Client: The target is the flagellar assembly factor FliW from Carboxydothermus hydrogenoformans: MFILRLFSPAFGEIEADESQIFSFPEGLPGFSHLKKFLLIRHRDNSPFFFLIAIDEPEIYFILIEPSRLLADYHVELSCEQQGLLHLSEETPVLSLNIVRIPPEAKEMIINLKAPVVFNLQEKIARQIILDADYPVRYPIPLSKVKEKADAGTK

The starting nanobody is: EVQLVESGGGVVQPGGSLRLSCAASGFTLSKYDLAWYRQAAGIERELIASILRGIFTFYVDSVKGRFTISRDNSENTMYLQMNSLRAEDTGLYYCARLEPDSAKPDYWGQGTLVTVSS

Predicted structure:
């Protein structure tokens, strides 16, 4: 097992194993030069993940697992897209969506049109634009999400 | 003018508790990601706790379970509740406002001293 140590201004010092590191051959839109990201779950049973750029760890994205909130959302990849991700029917896959949480907002905004798809076996990932007519900016009330940074102590 | 003013530091025995405050002025605290840093003698400032998007809290391992970051938007104030204090928690404690896109601190307080006598 390989341990990576990374400092992020948002997360501090992070130790991660190689199972959490993904190669992004084309990066992400606006960040095509960033080819490697660390994927961490916020905590057990949280639908949220953080995707942290290894070469520029001040840059990160918040991702959500949509299956916990949106029963009708389906990620269907074309044969070409499956090929770019080296997917077969046996390949374990994780699909997450970038979310924005505007300041003081009661809603978060999910990009349903372009999920980030992870090949969990080969550790490659890509943001994929779906053929289906999903919105790029889909609002969901924050009240529907159980995970929240609280202002008080327990 | 953007200002952050820490208070609540002092001298405490090991095992004791302190609550630090960070009063913000010149900006609305709820619109920003926030963090607490500390600096022990002879080392660089280290991040110890953060609140991201007002809902995600993070702690370094050395304080997890003992420290709690929080905020009160009506008072425009961030807090750090420190329990079960240890000698290694001695240092200057700074609050910081983080840049929205990079999470880098863009404004700091002047710090408040916490001394845990061994």
């Amino acid at each position: 097992m390989f341990i990576l140590r990374l400092f992020s201004p948002a997360f501090g010092e992070i130790e991660a194993d190689e199972s959490q590191i993904f190669s992004f051959p084309e990066g992400l839109p606006g960040f095509s030069h960033l080819k490697k990201f660390l994927l961490i779950r916020h905590r057990d049973n949280s639908p949220f993940f953080f995707l942290i750029a290894i070469d520029e760890p001040e840059i990160y994205f918040i991702l959500i697992e949509p299956s916990r909130l949106l029963a009708d959302y389906h990620v269907e990849l074309s044969c070409e897209q499956q090929g770019l991700l080296h997917l077969s029917e046996e390949t374990p896959v994780l699909s997450l969506n970038i979310v924005r949480i505007p300041p003081e907002a009661k809603e978060m905004i999910i990009n349903l049109k372009a999920p980030v798809v992870f090949n969990l076996q080969e550790k490659i990932a890509r943001q994929i634009i779906l053929d289906a007519d999903y919105p790029v900016r889909y609002p969901i009330p924050l009240s529907k999400v159980k995970e929240k940074a609280d202002a008080g102590t327990k | 003018e953007v200002q952050l003013v820490e208070s609540g530091g002092g001298v405490v025995q090991p095992g004791g508790s302190l609550r630090l405050s960070c009063a913000a002025s010149g900006f609305t605290l709820s619109k920003y990601d926030l963090a607490w840093y500390r600096q022990a003698a002879g080392i660089e400032r280290e991040l110890i706790a953060s609140i991201l998007r007002g809902i995600f809290t993070f702690y370094v391992d050395s304080v997890k379970g003992r420290f709690t970051i929080s905020r009160d938007n009506s008072e425009n104030t961030m807090y750090l509740q420190m329990n079960s204090l240890r000698a290694e928690d001695t240092g200057l404690y700074y609050c910081a406002r983080l840049e929205p896109d990079s999470a880098k601190p863009d404004y700091w307080g002047q710090g408040t001293l916490v001394t845990v006598s061994s």

Consultant: Every structure and outcome here is a computed prediction, with no binding measurements behind it.

Client: The first round is R53T, in the binder's CDR2. What happens?

Consultant: Predicted affinity is lower than for the starting design, which remains the baseline. Arg53 hydrogen-bonds to target Tyr60 and lies against target Ile62 and Ile101. Threonine keeps only Ile101, suggesting that it is too short to span this patch.

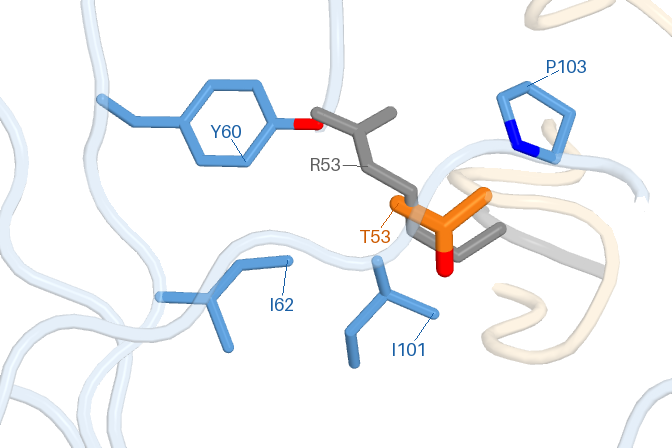
R53T near target Tyr60, Ile62, Ile101 and Pro103, with the old side chain gray, the new one orange and the target's residues blue. Here and below, any dashes link polar atoms that lie close in one sampled model; the text follows the consensus of the predictions, so the two can differ.

Client: What about D33G/R53T/G54S, across CDR1 and CDR2?

Consultant: It scores below the baseline. Gly33 loses aspartate's faint contact with target Tyr60, and Thr53 only grazes the patch arginine held, although Ser54 gains target Pro103. The added mutations do not rescue threonine.

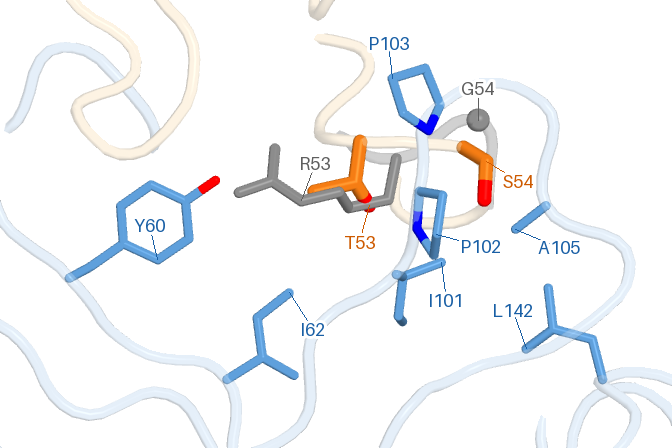
R53T/G54S with nearby target residues, including Tyr60, Ile62, Ile101 and Pro103.

Client: How does S50I fare in CDR2?

Consultant: Predicted affinity is about the same, so Ser50 stays. Its hydrogen bond to the backbone of target Ala10 gives way to isoleucine packing against that residue. The new nonpolar contact may offset this loss, along with lost hydrogen bonds to target Tyr60 and Glu104.

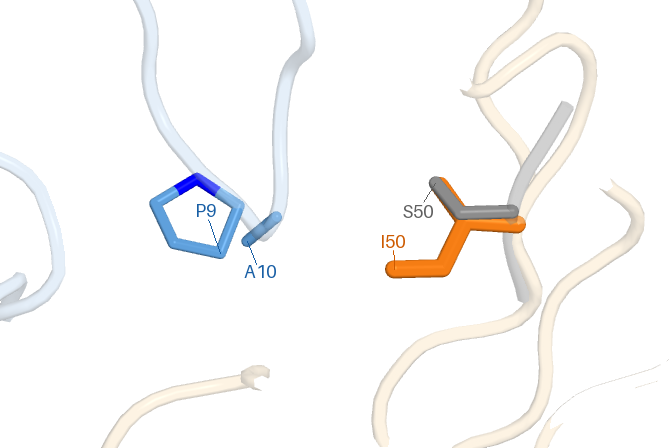
S50I beside target Pro9 and Ala10.

Client: And F56T, in the same loop?

Consultant: That is expected to reduce affinity sharply. Phe56 nestles among target His42, Phe48, Phe50, Ile62 and Ile101, whereas the threonine variant cannot be placed reliably on the target. A small polar side chain probably cannot fill this largely hydrophobic site.

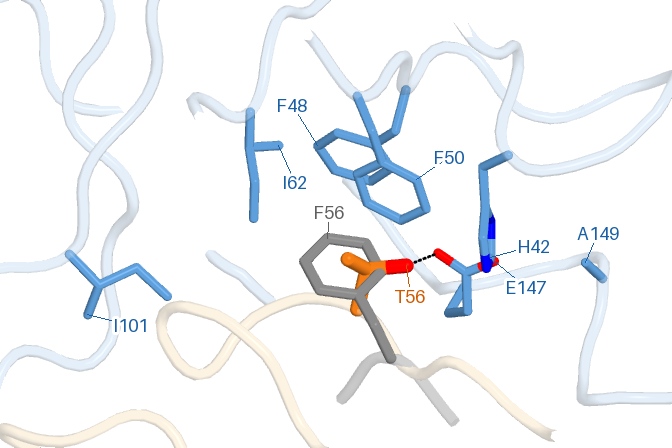
F56T with surrounding target residues, including His42, Phe48, Phe50, Ile62 and Ile101.

Client: What does the nearby CDR2 mutation F58I do?

Consultant: It scores above the baseline and is carried forward. Phe58 touches target Phe11, His42 and Phe50; isoleucine keeps the phenylalanines and lets go of His42. The smaller hydrophobic group may fit more comfortably, but the contacts alone do not explain the gain.

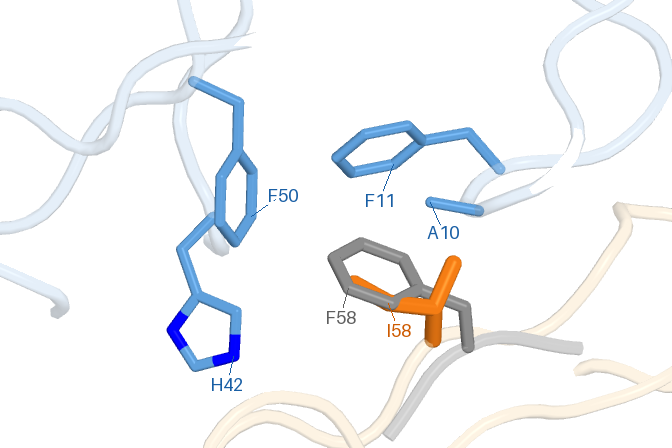
F58I among target Ala10, Phe11, His42 and Phe50.

Client: On that new baseline, what comes of S102Q in CDR3?

Consultant: Predicted affinity hardly moves, and the mutation is not kept. Serine rests against target Glu58, while glutamine only brushes it. Other binder residues gain contacts with the target's C-terminal tail, to no net benefit.

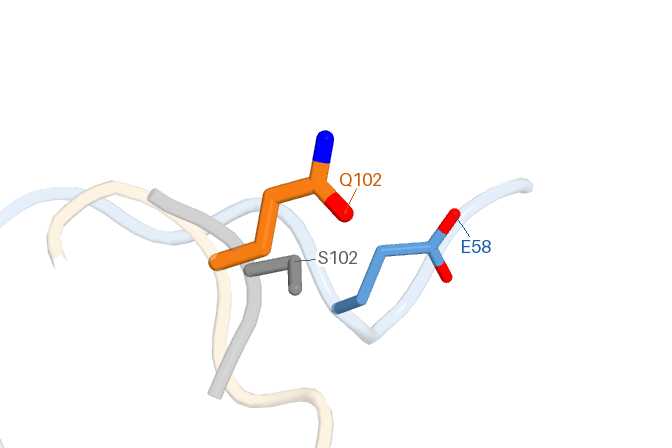
S102Q next to target Glu58.

Client: Back in CDR2, how about R53N?

Consultant: It scores level with the baseline, so Arg53 stays. Asparagine preserves both the hydrogen bond to target Tyr60 and the packing against target Ile62 and Ile101. Arginine's charge and full length therefore seem dispensable, and threonine's problem may include its branched shape.

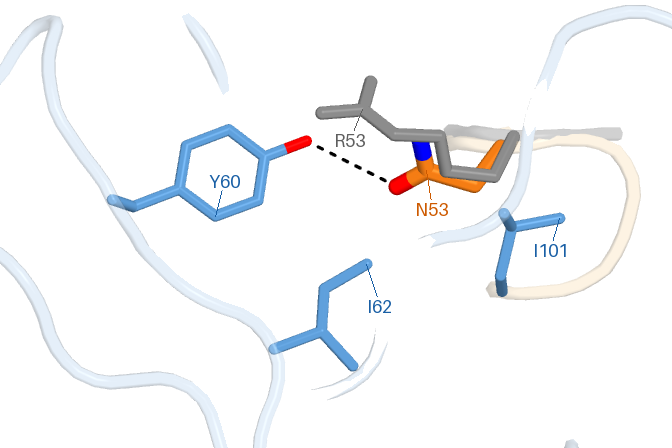
R53N beside target Tyr60, Ile62 and Ile101.

Client: What is the effect of L29I in CDR1?

Consultant: It is expected to leave affinity much the same, and is set aside. Neither leucine nor isoleucine makes lasting contact with the target, which fits a neutral result despite some rearranged contacts elsewhere.

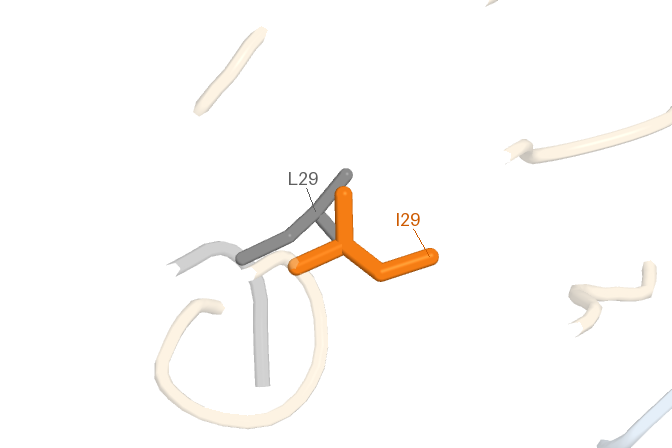
L29I, with no target residue near enough to be drawn.

Client: The next round spans all three CDRs with K31S/G54S/S102T. How does it compare?

Consultant: Predicted affinity is similar, and the baseline holds. Ser31 adds a hydrogen bond to target Glu104, which lysine simply leaned against, but binder Ser30 loses its hold on that glutamate. These changes may cancel. Ser54 only skims the target's tail, as glycine did, and Thr102 loosens the contact with target Glu58.

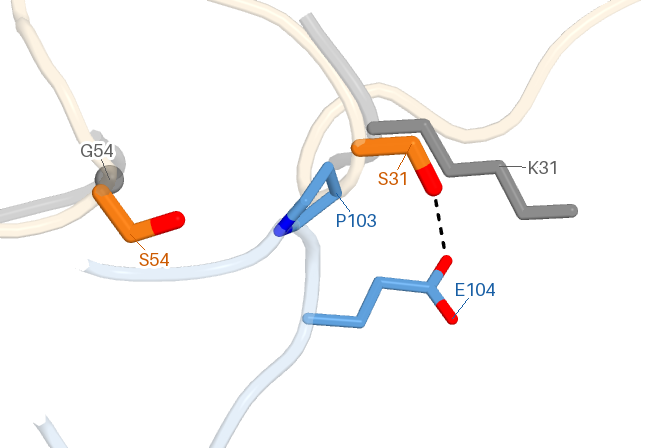
K31S/G54S with target Pro103 and Glu104.

Client: What does R53T do now that the binder has Ile58?

Consultant: Again it scores below the baseline. Thr53 retains target Ile101 but loses Tyr60 and Ile62. Binder Ile55 picks up target Ile101, Leu142 and the backbone of Ala149, apparently without making up the difference.

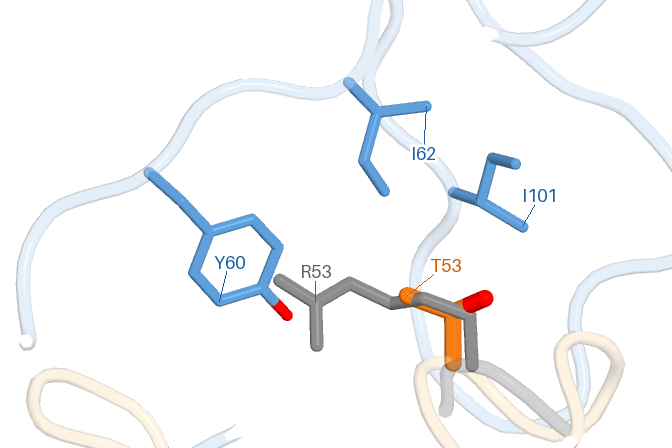
R53T alongside target Tyr60, Ile62 and Ile101.

Client: And combined with CDR3 mutations, as R53T/D101R/A103G?

Consultant: This set is expected to reduce affinity. Thr53 again holds only target Ile101. Arg101 grazes target Glu58 just as aspartate did, forming no salt bridge despite the opposite charges, and Gly103 loses most of alanine's contact with target Pro9 and Ala10. Threonine could account for the drop, though the others are not tested separately.

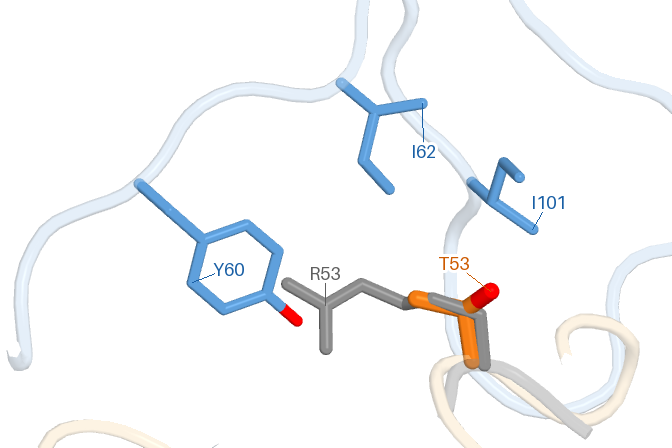
R53T from the combined mutations, with target Tyr60, Ile62 and Ile101.

Client: How does S30K do in CDR1?

Consultant: It scores about even with the baseline and is not adopted. Lysine still lies against target Glu104, but loses serine's hydrogen bond and gains no salt bridge. Placing a positive charge near a glutamate does not ensure that they pair.

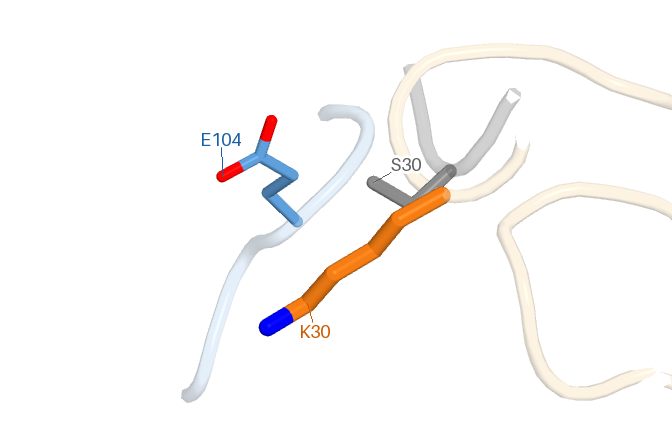
S30K beside target Glu104.

Client: What about D33R/S50Y/D101K, one mutation in each CDR?

Consultant: Predicted affinity is far lower, and no dependable binding arrangement emerges. In the baseline, Asp33 and Asp101 lightly touch target Tyr60 and Glu58 respectively, while Ser50 bonds to the backbone of target Ala10. Tyrosine may crowd that spot, but either charge reversal could also contribute.

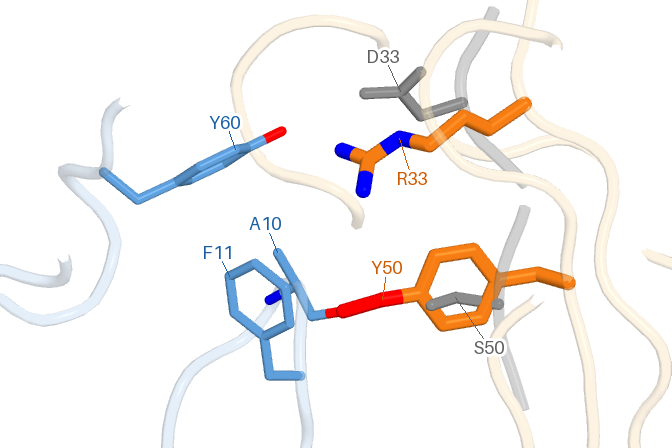
D33R/S50Y near target Ala10, Phe11 and Tyr60.

Client: And K31R in CDR1?

Consultant: It is expected to enhance affinity, and joins F58I in the baseline. Arginine keeps lysine's packing against target Glu104 and adds a salt bridge, plausibly because its broad guanidinium group meets the carboxylate more readily. Binder Thr57 also gains a hydrogen bond to target Arg43.

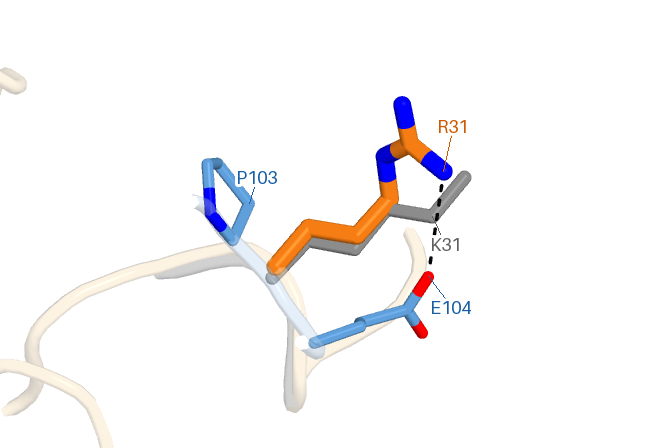
K31R with target Pro103 and Glu104.

Client: What follows from S30N/S50M/T57L, in CDR1 and CDR2?

Consultant: That round scores far below the baseline. Each mutation removes a hydrogen bond: Asn30 scarcely reaches target Glu104, Met50 merely presses against target Ala10, and Leu57 leaves target Arg43 for Ala149. This round alone cannot apportion the loss.

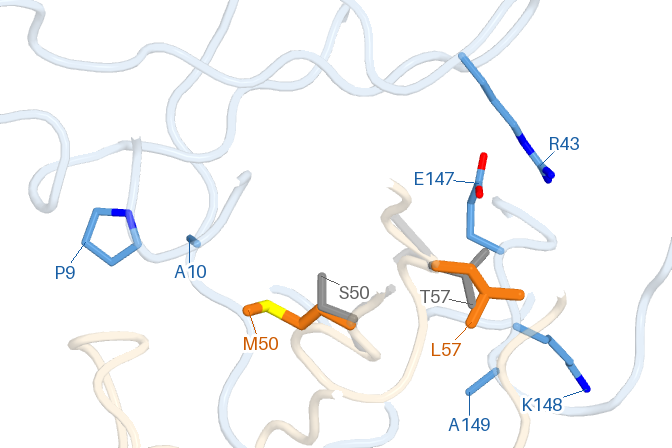
S50M/T57L with target residues including Pro9, Ala10, Arg43 and Ala149.

Client: What does S50M do by itself?

Consultant: Predicted affinity is again much lower, so this mutation alone suffices for a large drop. Methionine replaces the hydrogen bond to target Ala10 with packing, the binder shifts, and its framework Leu47 comes away from target Phe11 and Gly12. Since isoleucine loses the same bond harmlessly, methionine's longer side chain is the likelier problem.

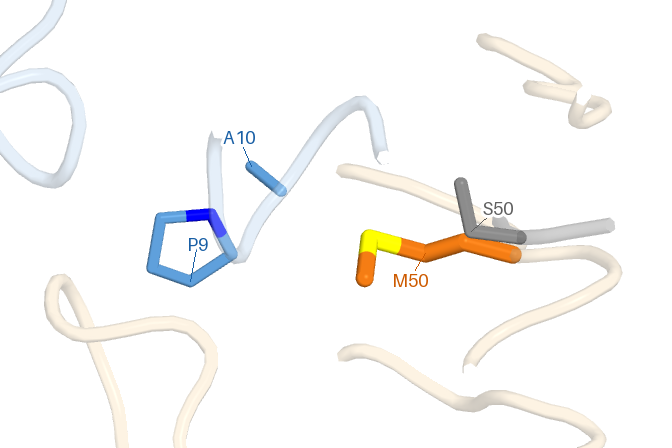
S50M next to target Pro9 and Ala10.

Client: How about R53N/L98F/A103G, across CDR2 and CDR3?

Consultant: Predicted affinity is higher, and all three mutations enter the baseline. Leu98 has no stable target contact, whereas Phe98 lies against target Pro9 and Ala10, the patch from which Gly103 largely withdraws. Binder framework Tyr37 gains a hydrogen bond to that proline's backbone. Asn53 keeps target Ile62 and Ile101, this time without the Tyr60 bond. Aromatic rings often pack well against proline, making Phe98 a plausible contributor, but no variant isolates it.

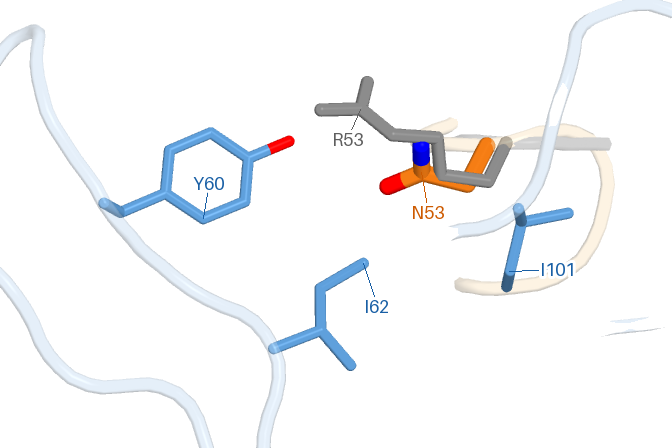
R53N from the combined mutations, with target Tyr60, Ile62 and Ile101.

Client: What happens with P105I in CDR3?

Consultant: It scores on a par with the baseline, so Pro105 stays. Proline makes only glancing contact with target Pro9, and isoleucine makes none that persists, suggesting a peripheral position.

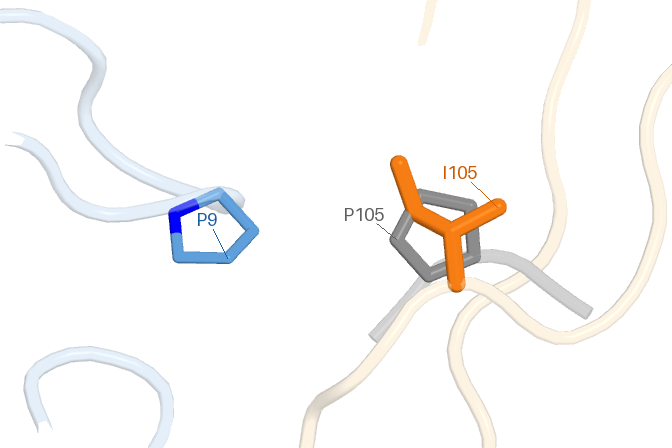
P105I near target Pro9.

Client: Which design comes out best overall?

Consultant: The one carrying K31R/R53N/F58I/L98F/A103G, which has a confidently modelled interface and far higher predicted affinity than the start. Its sequence is: EVQLVESGGGVVQPGGSLRLSCAASGFTLSRYDLAWYRQAAGIERELIASILNGIFTIYVDSVKGRFTISRDNSENTMYLQMNSLRAEDTGLYYCARFEPDSGKPDYWGQGTLVTVSS

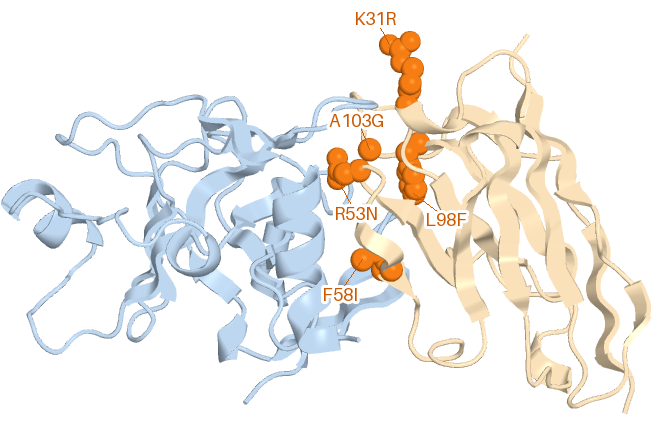
The whole final complex, with the target pale blue, the binder pale orange and side chains that differ from the start as orange spheres.

Client: So what does this target want from a binder?

Consultant: The predictions favor a hydrophobic core built on CDR2. Binder Phe56 supplies an aromatic ring to the site around target Phe48, Phe50 and Ile62, while Ile58 suits target Phe11 and Phe50 better than phenylalanine does. Binder Leu47 and Leu52 cover target Ala10 and Phe11. In CDR3, Phe98 against target Pro9 and Ala10 is favored, at least together with Asn53 and Gly103.

Around that core, they favor arginine at binder position 31, facing target Glu104, although its salt bridge is absent from the final model. Position 53 takes asparagine or arginine, both of which pack against target Ile62 and Ile101. Position 50 needs a compact side chain, with serine bonding to the target backbone and isoleucine tolerated.

They argue against threonine at binder positions 53 and 56, and against methionine, and possibly tyrosine, at 50. Extra contacts with the target's C-terminal tail appear in both neutral and lower-scoring designs, so they are a poor guide to predicted affinity.